# Swaps in a minibinder against a universal stress protein

The target was a universal stress protein from Pseudomonadota.

Target sequence: MLISNAQRSETDGRTGRQEQNLKKAGGHGMFKHILIYTDGSKLSRKALVTGIKVAKMSGGRVTFLYVVPRLDPMIFAEGYVPEPDWMDNYESTTRDSAKAYLARAEVLAGKSGVTCATRMTSADRPYKEIIATARARNCDAIVMPSRGRKGMTAVLLGSETMEVLTRCTRPVIVVR

Starting binder: MSDDDEEEAYEIGKKIFDLFKDDKDVDLDIFFPQPKGKKPGSFRGVSLFISDPEEFEKGLKKFKEKIKK

Predicted starting complex, target first:
């Protein structure tokens, strides 16, 4: 019977049009623009589906961010020399995979009636792009997988996820 | 996060739990940033174990208690 905060719904759970309007409008509270980070992994697909559901619940929109890893030249520091065109083939293949993945993400958002945008970029450390994109697009939450492609099974949270958690000023949903 | 933000975080955590409580394939954690003026980069997280409502409520209660002093 209190009228403070979320007060109006305690009886049998469906009372008052005002309570229904607030719930139905979905325009109050957090999660109005969710950044969903993906790297194409199976776990990041769970994160993608999870983020779309949260956005639908809140009446928000999403931005899908796919960060293509930039190879560190030190991978080859031990005297290994790749074929001359290997780097170009690597980048072209990963870019095509990212485009296909983001197209599927758009289809999934559309099936749920969730407005979306996509961004594909390249970086040596994905967490930098995650934080920069969230700020540039005014995202109020981030959804991401607990581990990336190279995540070890015994590690609960991957290094990029930990970097986001220590630097982000917005809520972060981590999907396991 | 302010004290009012903590209450909103608690209510949103409950809404997210209700959204996924019947989906056995989803485990997730929600991390809310600490209010400014505390250790930078520190988080207090709420772990949502969708298949265990009692652990979810315990997690939220501990989160709320740690913030309110």
């Amino acid at each position: 019977m209190l009228i403070s905060n979320a007060q109006r719904s305690e009886t049998d759970g469906r009372t008052g049009r005002q309570e229904q309007n607030l719930k139905k409008a979905g325009g109050h509270g957090m999660f109005k623009h969710i950044l969903i980070y993906t790297d194409g992994s199976k776990l990041s697909r769970k994160a993608l589906v999870t983020g779309i559901k949260v956005a639908k619940m809140s009446g928000g929109r999403v931005t899908f961010l796919y960060v293509v890893p930039r190879l560190d030249p030190m991978i080859f520091a031990e005297g290994y020399v790749p074929e001359p065109d290997w780097m170009d083939n690597y980048e072209s293949t990963t870019r095509d995979s990212a485009k296909a993945y983001l197209a599927r993400a758009e289809v999934l958002a559309g099936k749920s009636g969730v407005t979306c945008a996509t961004r594909m970029t390249s970086a040596d450390r994905p967490y930098k792009e995650i934080i920069a994109t969230a700020r540039a697009r005014n995202c109020d939450a981030i959804v991401m997988p607990s581990r990336g492609r190279k995540g070890m099974t015994a590690v609960l949270l991957g290094s990029e996820t930990m970097e986001v958690l220590t630097r982000c000023t917005r809520p972060v949903i981590v999907v396991r | 996060m302010s004290d009012d933000d903590e209450e909103e975080a608690y209510e949103i955590g409950k809404k997210i739990f209700d959204l996924f409580k019947d989906d056995k394939d989803v485990d997730l954690d929600i991390f809310f940033p600490q209010p400014k003026g505390k250790k930078p980069g520190s988080f207090r997280g709420v772990s949502l174990f969708i298949s265990d409502p009692e652990e979810f409520e315990k997690g939220l209660k501990k989160f709320k208690e740690k913030i309110k002093k």

All structures and binding outcomes here were computed predictions, and none was measured.

## 1. p.Lys61Gln

Binder Lys61, in the second helix, had no steady target contact. Following p.Lys61Gln, the binder was predicted to bind about as tightly as before. Glutamine made no lasting contact either, which probably explained the indifference. The starting design remained the current lead.

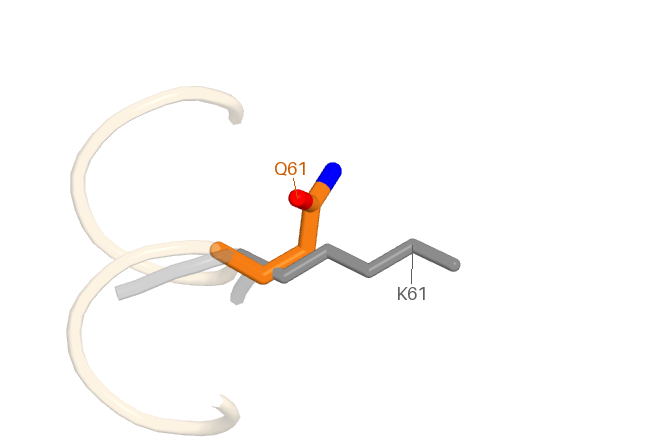
The p.Lys61Gln site with no target residue in range, in a scheme showing old side chains gray, new ones orange and target residues blue. In every panel, a dashed line is a polar contact in that particular model; a bond that most other predictions lack is treated as absent in the text.

## 2. p.Lys14Glu/p.Asp27Glu/p.Gly59Gln

The binder's loop residue Asp27 lay against target Arg176 and shared a backbone hydrogen bond with it, while helical Lys14 and Gly59 had no stable contacts. In the modelled complex, this variant was strongly affinity-enhancing, and it became the current lead.

Glu27 kept both interactions and added a salt bridge to Arg176, which also gained a hydrogen bond from binder Ser51. Glu14 and Gln59 stayed off the target. Binder Glu8 lost its hydrogen bond to target Met30, and binder Pro33 left target Pro171. Glutamate's longer reach may have helped, but no swap was tested alone.

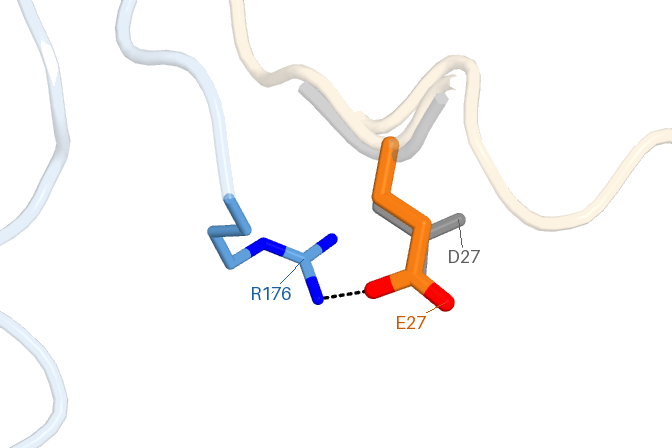
The p.Asp27Glu swap with target Arg176.

## 3. p.Asp29Ile

Asp29, on the binder's first strand, paired through its backbone with target Val174 and formed a salt bridge with target Arg176. The swap was predicted to hurt binding and was dropped.

Isoleucine kept the backbone bond but could not pair with arginine's charge, a likely cost. The pose shifted: binder Leu28 left target Ile173 and Val175, and Ser51 lost its bond to Arg176. New contacts with target Leu156 and Pro171 apparently did not compensate.

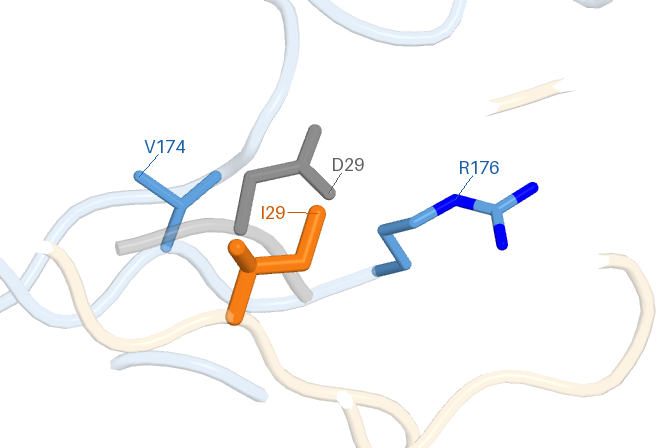
The p.Asp29Ile swap with target Val174 and Arg176.

## 4. p.Lys15Gln

Lys15, in the binder's first helix, rested against target Met57. The prediction flagged a large affinity loss, so the current lead stood. Glutamine only grazed Met57, the binder moved, and the bond from its Ser51 to target Arg176 disappeared. Lysine's long aliphatic stem probably covered the methionine better.

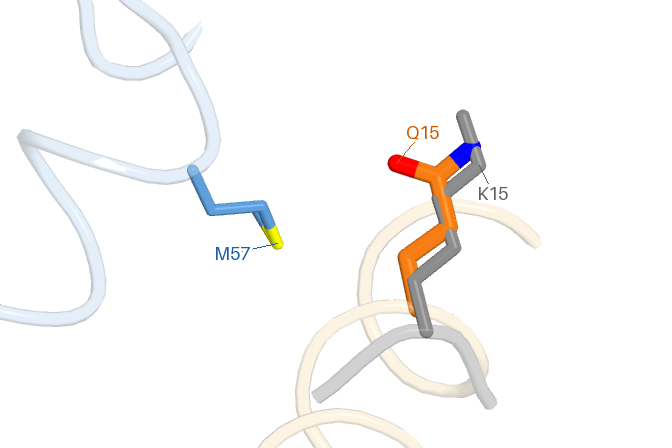
The p.Lys15Gln swap with target Met57.

## 5. p.Glu27Arg/p.Leu28Asn/p.Pro33Lys

Binder Glu27 was salt-bridged to target Arg176. On the binder's strand, Leu28 contacted target Ile173 and Val175, and Pro33 met target Thr169 and Arg170. Following these swaps, predicted binding was far weaker, and they were discarded. The variant could not be placed reliably. Positive charges near two arginines and a polar group on a hydrophobic patch were all plausible causes.

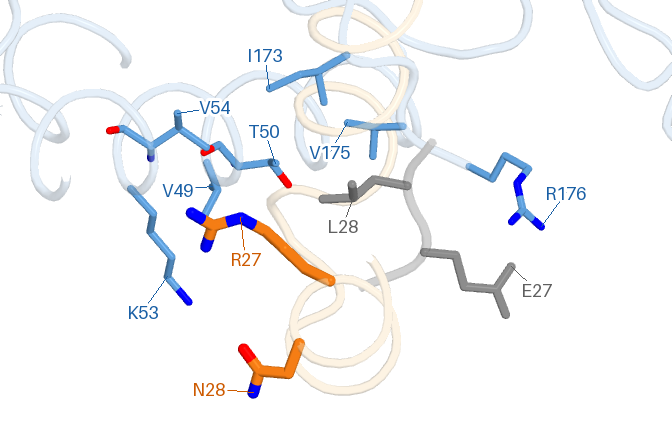
The p.Glu27Arg/p.Leu28Asn swaps with target residues including Ile173, Val175 and Arg176.

## 6. p.Leu28Asn/p.Asp29Trp/p.Lys38Tyr

Binder Leu28 and Asp29 engaged the target's strand and its Arg176, while loop residue Lys38 just brushed target Thr169. The variant was sharply affinity-reducing in the model and was not kept. No dependable pose emerged. Removing a hydrophobic anchor and its acidic neighbor together may have undone the strand pairing.

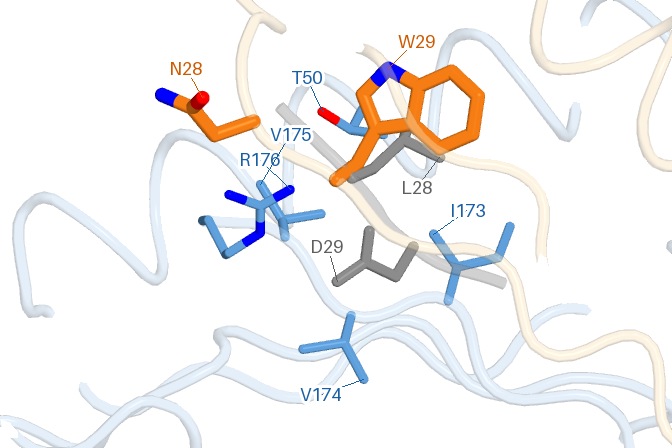
The p.Leu28Asn/p.Asp29Trp swaps with target Ile173, Val174, Val175 and Arg176.

## 7. p.Leu28Glu/p.Phe31Tyr/p.Phe32Met

Along the binder's strand, Leu28 touched target Ile173 and Val175, Phe31 touched Leu165 and Val174 and paired with Val172's backbone, and Phe32 touched Pro171. The trio was predicted to hurt binding badly and was set aside. The binder's position became uncertain. Burying glutamate among hydrophobic side chains would be costly, though either aromatic swap could have contributed.

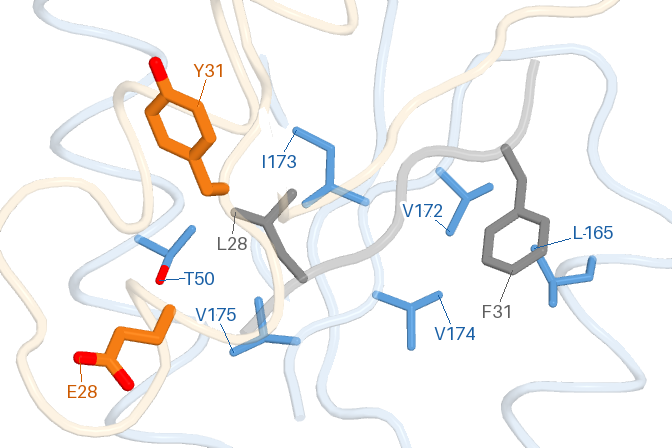
The p.Leu28Glu/p.Phe31Tyr swaps with target Leu165 and Val172 through Val175.

## 8. p.Gly41Ile

Gly41, in a binder loop, skimmed target Thr166. The swap was flagged for a large predicted affinity loss and went no further. Ile41 found no steady partner, and in the altered pose binder Ser51 let go of target Arg176. The loop may have needed a backbone shape that glycine allows and branched isoleucine resists.

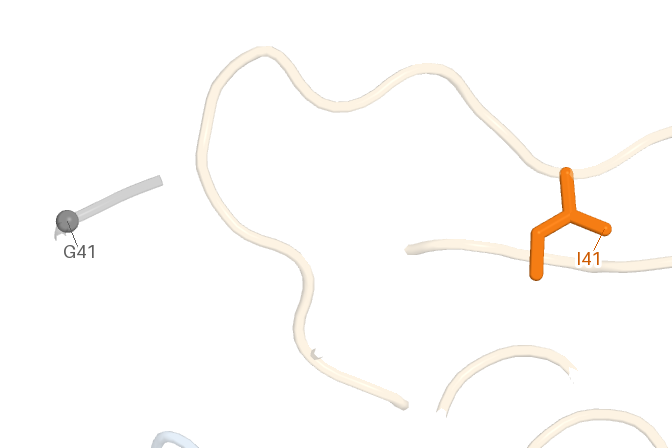
The p.Gly41Ile site, with no target residue near enough to draw.

## 9. p.Phe32Tyr/p.Pro40Val/p.Ser42Glu

Binder Phe32 sat on target Pro171, and loop residues Pro40 and Ser42 lightly touched target Thr166. After these swaps, the binder was expected to bind much less tightly, leaving the current lead in place.

Tyr32 still reached Pro171, but neither new loop residue held the target. The binder shifted, its first helix gaining contacts with target Gly29, Met30 and Val54. A reshaped loop might have been responsible, although the contacts did not settle this.

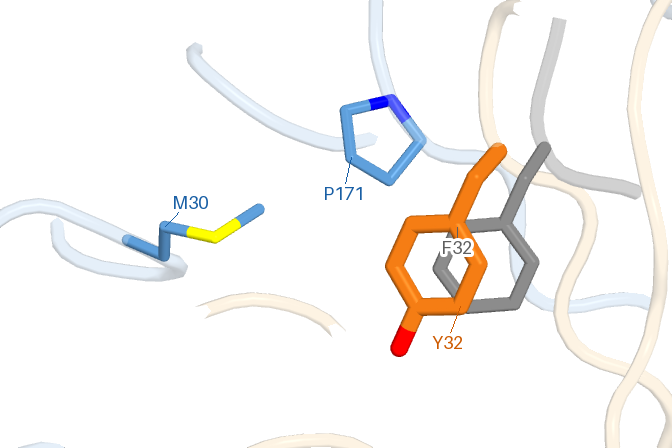
The p.Phe32Tyr swap with target Met30 and Pro171.

## 10. p.Asp29Glu/p.Lys39Leu/p.Pro40Arg

Binder Asp29 bonded to target Val174 and Arg176, while Lys39 and Pro40 made glancing contact with target Thr166. The variant was computed to be affinity-reducing and was not adopted.

Glu29 preserved both bonds, but binder Glu27 lost its salt bridge to Arg176 and Ser51 its hydrogen bond. Leu39 and Arg40 had no steady contacts. The longer acid may have disturbed the arrangement around the arginine, or the loop swaps may have been the cause.

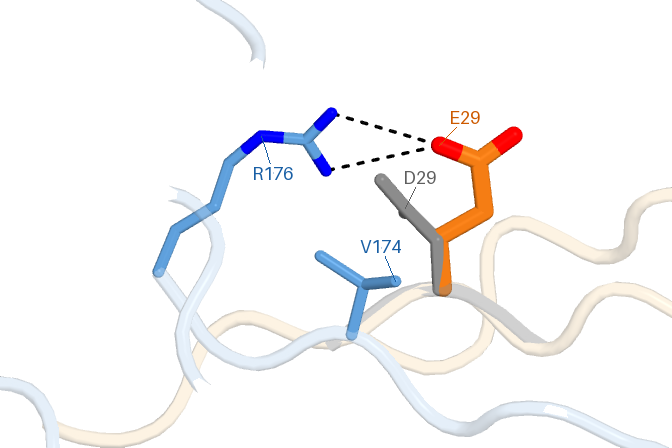
The p.Asp29Glu swap with target Val174 and Arg176.

## 11. p.Glu11Pro

Glu11, in the binder's first helix, had no lasting target contact. Proline here was predicted to hurt binding severely and was rejected. It also stayed off the target, but the pose changed and binder Ser51 lost target Arg176. Lacking a backbone NH, proline probably distorted a helix that carried much of the interface.

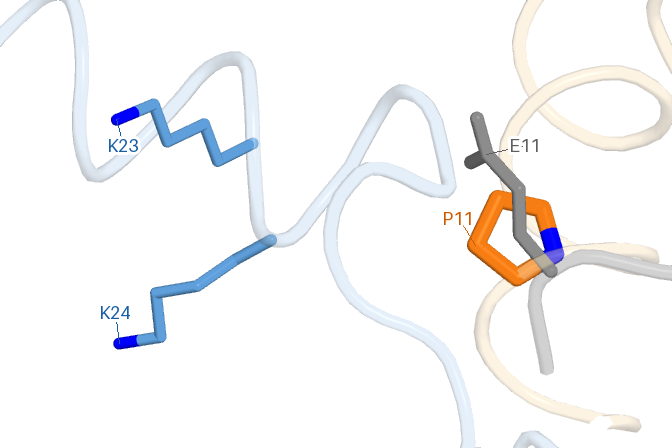
The p.Glu11Pro swap with target Lys23 and Lys24.

## 12. p.Glu11Gln/p.Phe20Tyr/p.Leu28Asn

Binder Phe20 nestled against Thr50, Lys53 and Val54 of a target helix, Leu28 lay on the target's strand, and Glu11 had no steady partner. The prediction flagged a steep affinity loss, and the current lead stayed. No trustworthy complex was obtained. Added polarity at two packing positions was a likely cause, but p.Leu28Asn left the effect of tyrosine's hydroxyl unresolved.

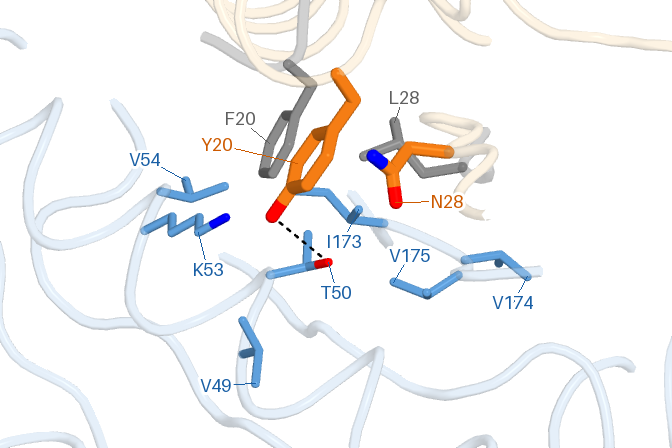
The p.Phe20Tyr/p.Leu28Asn swaps with target residues including Thr50, Lys53, Val54, Ile173 and Val175.

## 13. p.Glu8Gly

Glu8, early in the binder's first helix, leaned on target Met30. Following p.Glu8Gly, modelled binding was much weaker, and the swap was dropped. The Met30 contact vanished, although binder Pro33 regained target Pro171. Glycine offered no side chain for packing and may also have loosened the helix.

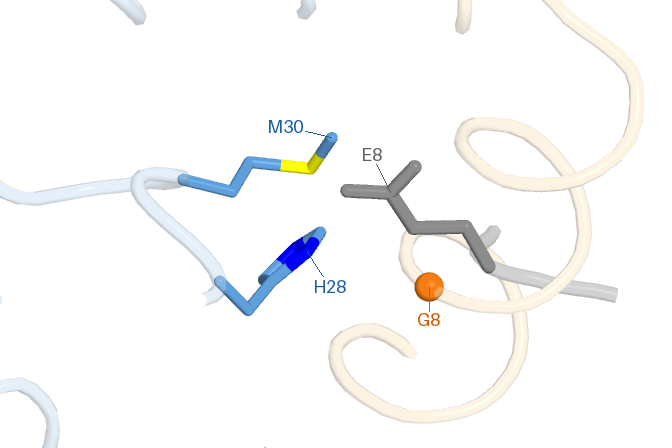
The p.Glu8Gly swap with target His28 and Met30.

## 14. p.Phe20Glu/p.Pro40Asn/p.Ser51Trp

Binder Phe20 covered target Thr50, Lys53 and Val54, Pro40 grazed target Thr166, and loop residue Ser51 hydrogen-bonded to target Arg176. This variant was strongly affinity-reducing in the prediction and was discarded. It had no well-defined placement. Glutamate probably filled the aromatic site poorly, and tryptophan may have crowded Arg176, but the effects could not be separated.

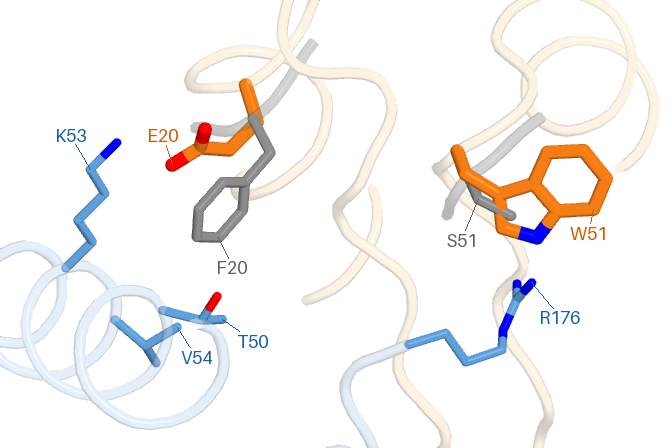
The p.Phe20Glu/p.Ser51Trp swaps with target Thr50, Lys53, Val54 and Arg176.

## 15. p.Arg44Thr

Arg44, in a binder loop, had no stable target contact. The swap was predicted to help binding, and the variant became the current lead. The pose shifted, yet Thr44 made no steady contact either. The contacts did not explain the gain.

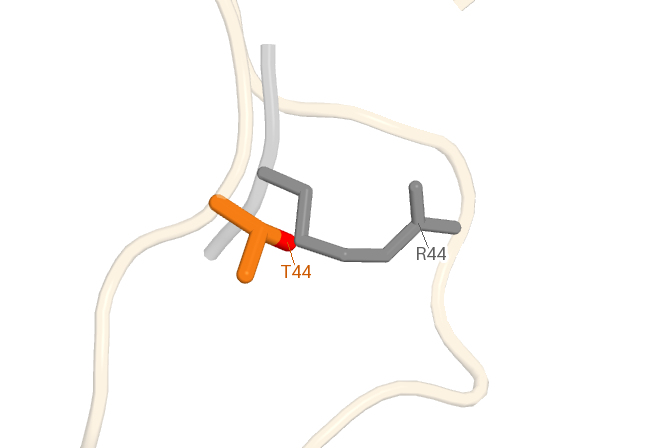
The p.Arg44Thr site, with no target residue close enough to show.

## 16. p.Asp29Ile

In the current lead, binder Asp29 still paired with target Val174 and formed its salt bridge to target Arg176. The swap drew a flag for a large predicted affinity loss and was not retained. As in step 3, the backbone bond survived, the salt bridge went and the pose moved. Binder Leu19 also left target Lys53. The repeat suggested that aspartate's side chain mattered beyond strand pairing.

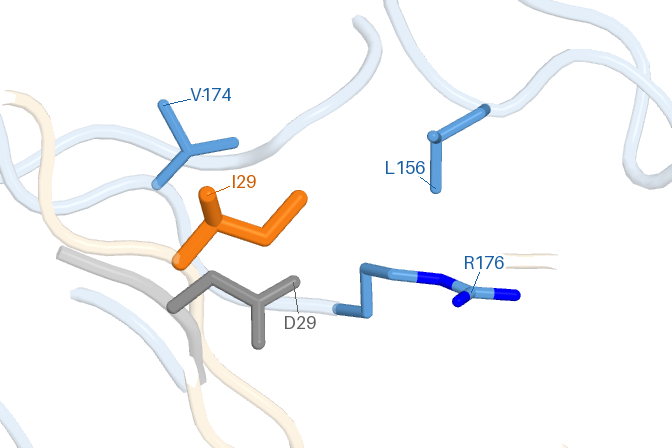
The p.Asp29Ile swap with target Leu156, Val174 and Arg176.

## 17. p.Glu57Leu

Glu57, in the binder's second helix, had no persistent target contact. With leucine there, the binder was predicted to bind far less tightly, so the current lead was kept. Leu57 did not engage the target. The binder moved, its Leu28 leaving target Val175 while its Phe49 and Pro33 reached target Arg176 and Pro171. The effect seemed indirect, and its cause was unclear.

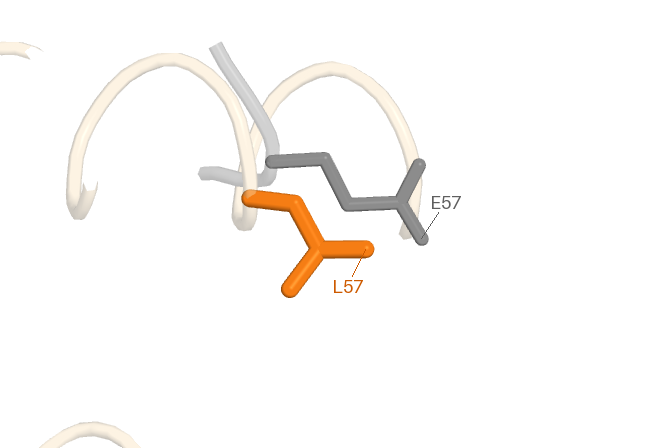
The p.Glu57Leu site, with no target residue within drawing range.

## What the predictions favored

The best design came from step 15 and carried p.Lys14Glu/p.Asp27Glu/p.Arg44Thr/p.Gly59Gln. Its predicted binding was far better than the starting binder's, with a confidently modelled interface.

Final binder: MSDDDEEEAYEIGEKIFDLFKDDKDVELDIFFPQPKGKKPGSFTGVSLFISDPEEFEKQLKKFKEKIKK

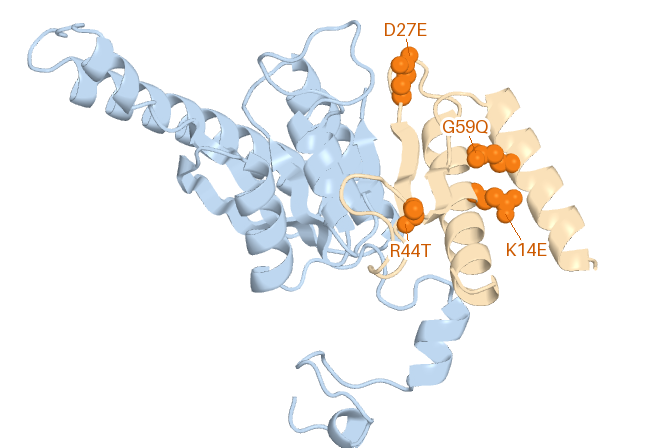
The final complex, with the target pale blue, the binder pale orange and side chains that differ from the start as orange spheres.

The predictions favored a binder strand paired with the backbone of target Val172, Val174 and Arg176. Hydrophobic binder residues lined it: Leu28 and Ile30 on target Ile173, Phe31 on Leu165 and Val174, and Phe32 on Met30 and Pro171. Every variant with a polar residue at 28 lost a reliable pose, though all carried other swaps.

Near target Arg176, they favored acids, with the clearest evidence for binder Asp29. Binder Glu27 kept its packing and backbone bond in the final model, but its salt bridge and the Ser51 hydrogen bond were no longer seen.

The binder's first helix supplied the other main surface, with Ile12, Ile16, Leu19 and Phe20 covering target Met30, Phe31, Thr50, Lys53, Val54 and Met57. The long stems of binder Glu8 and Lys15 appeared useful against the two methionines, and binder Asp23 formed a salt bridge with Lys53.

The predictions argued against proline or glycine at the tested sites in that helix, isoleucine at binder positions 29 and 41, and leucine at 57. They favored caution even at positions that did not touch the target, where swaps moved predicted binding in both directions.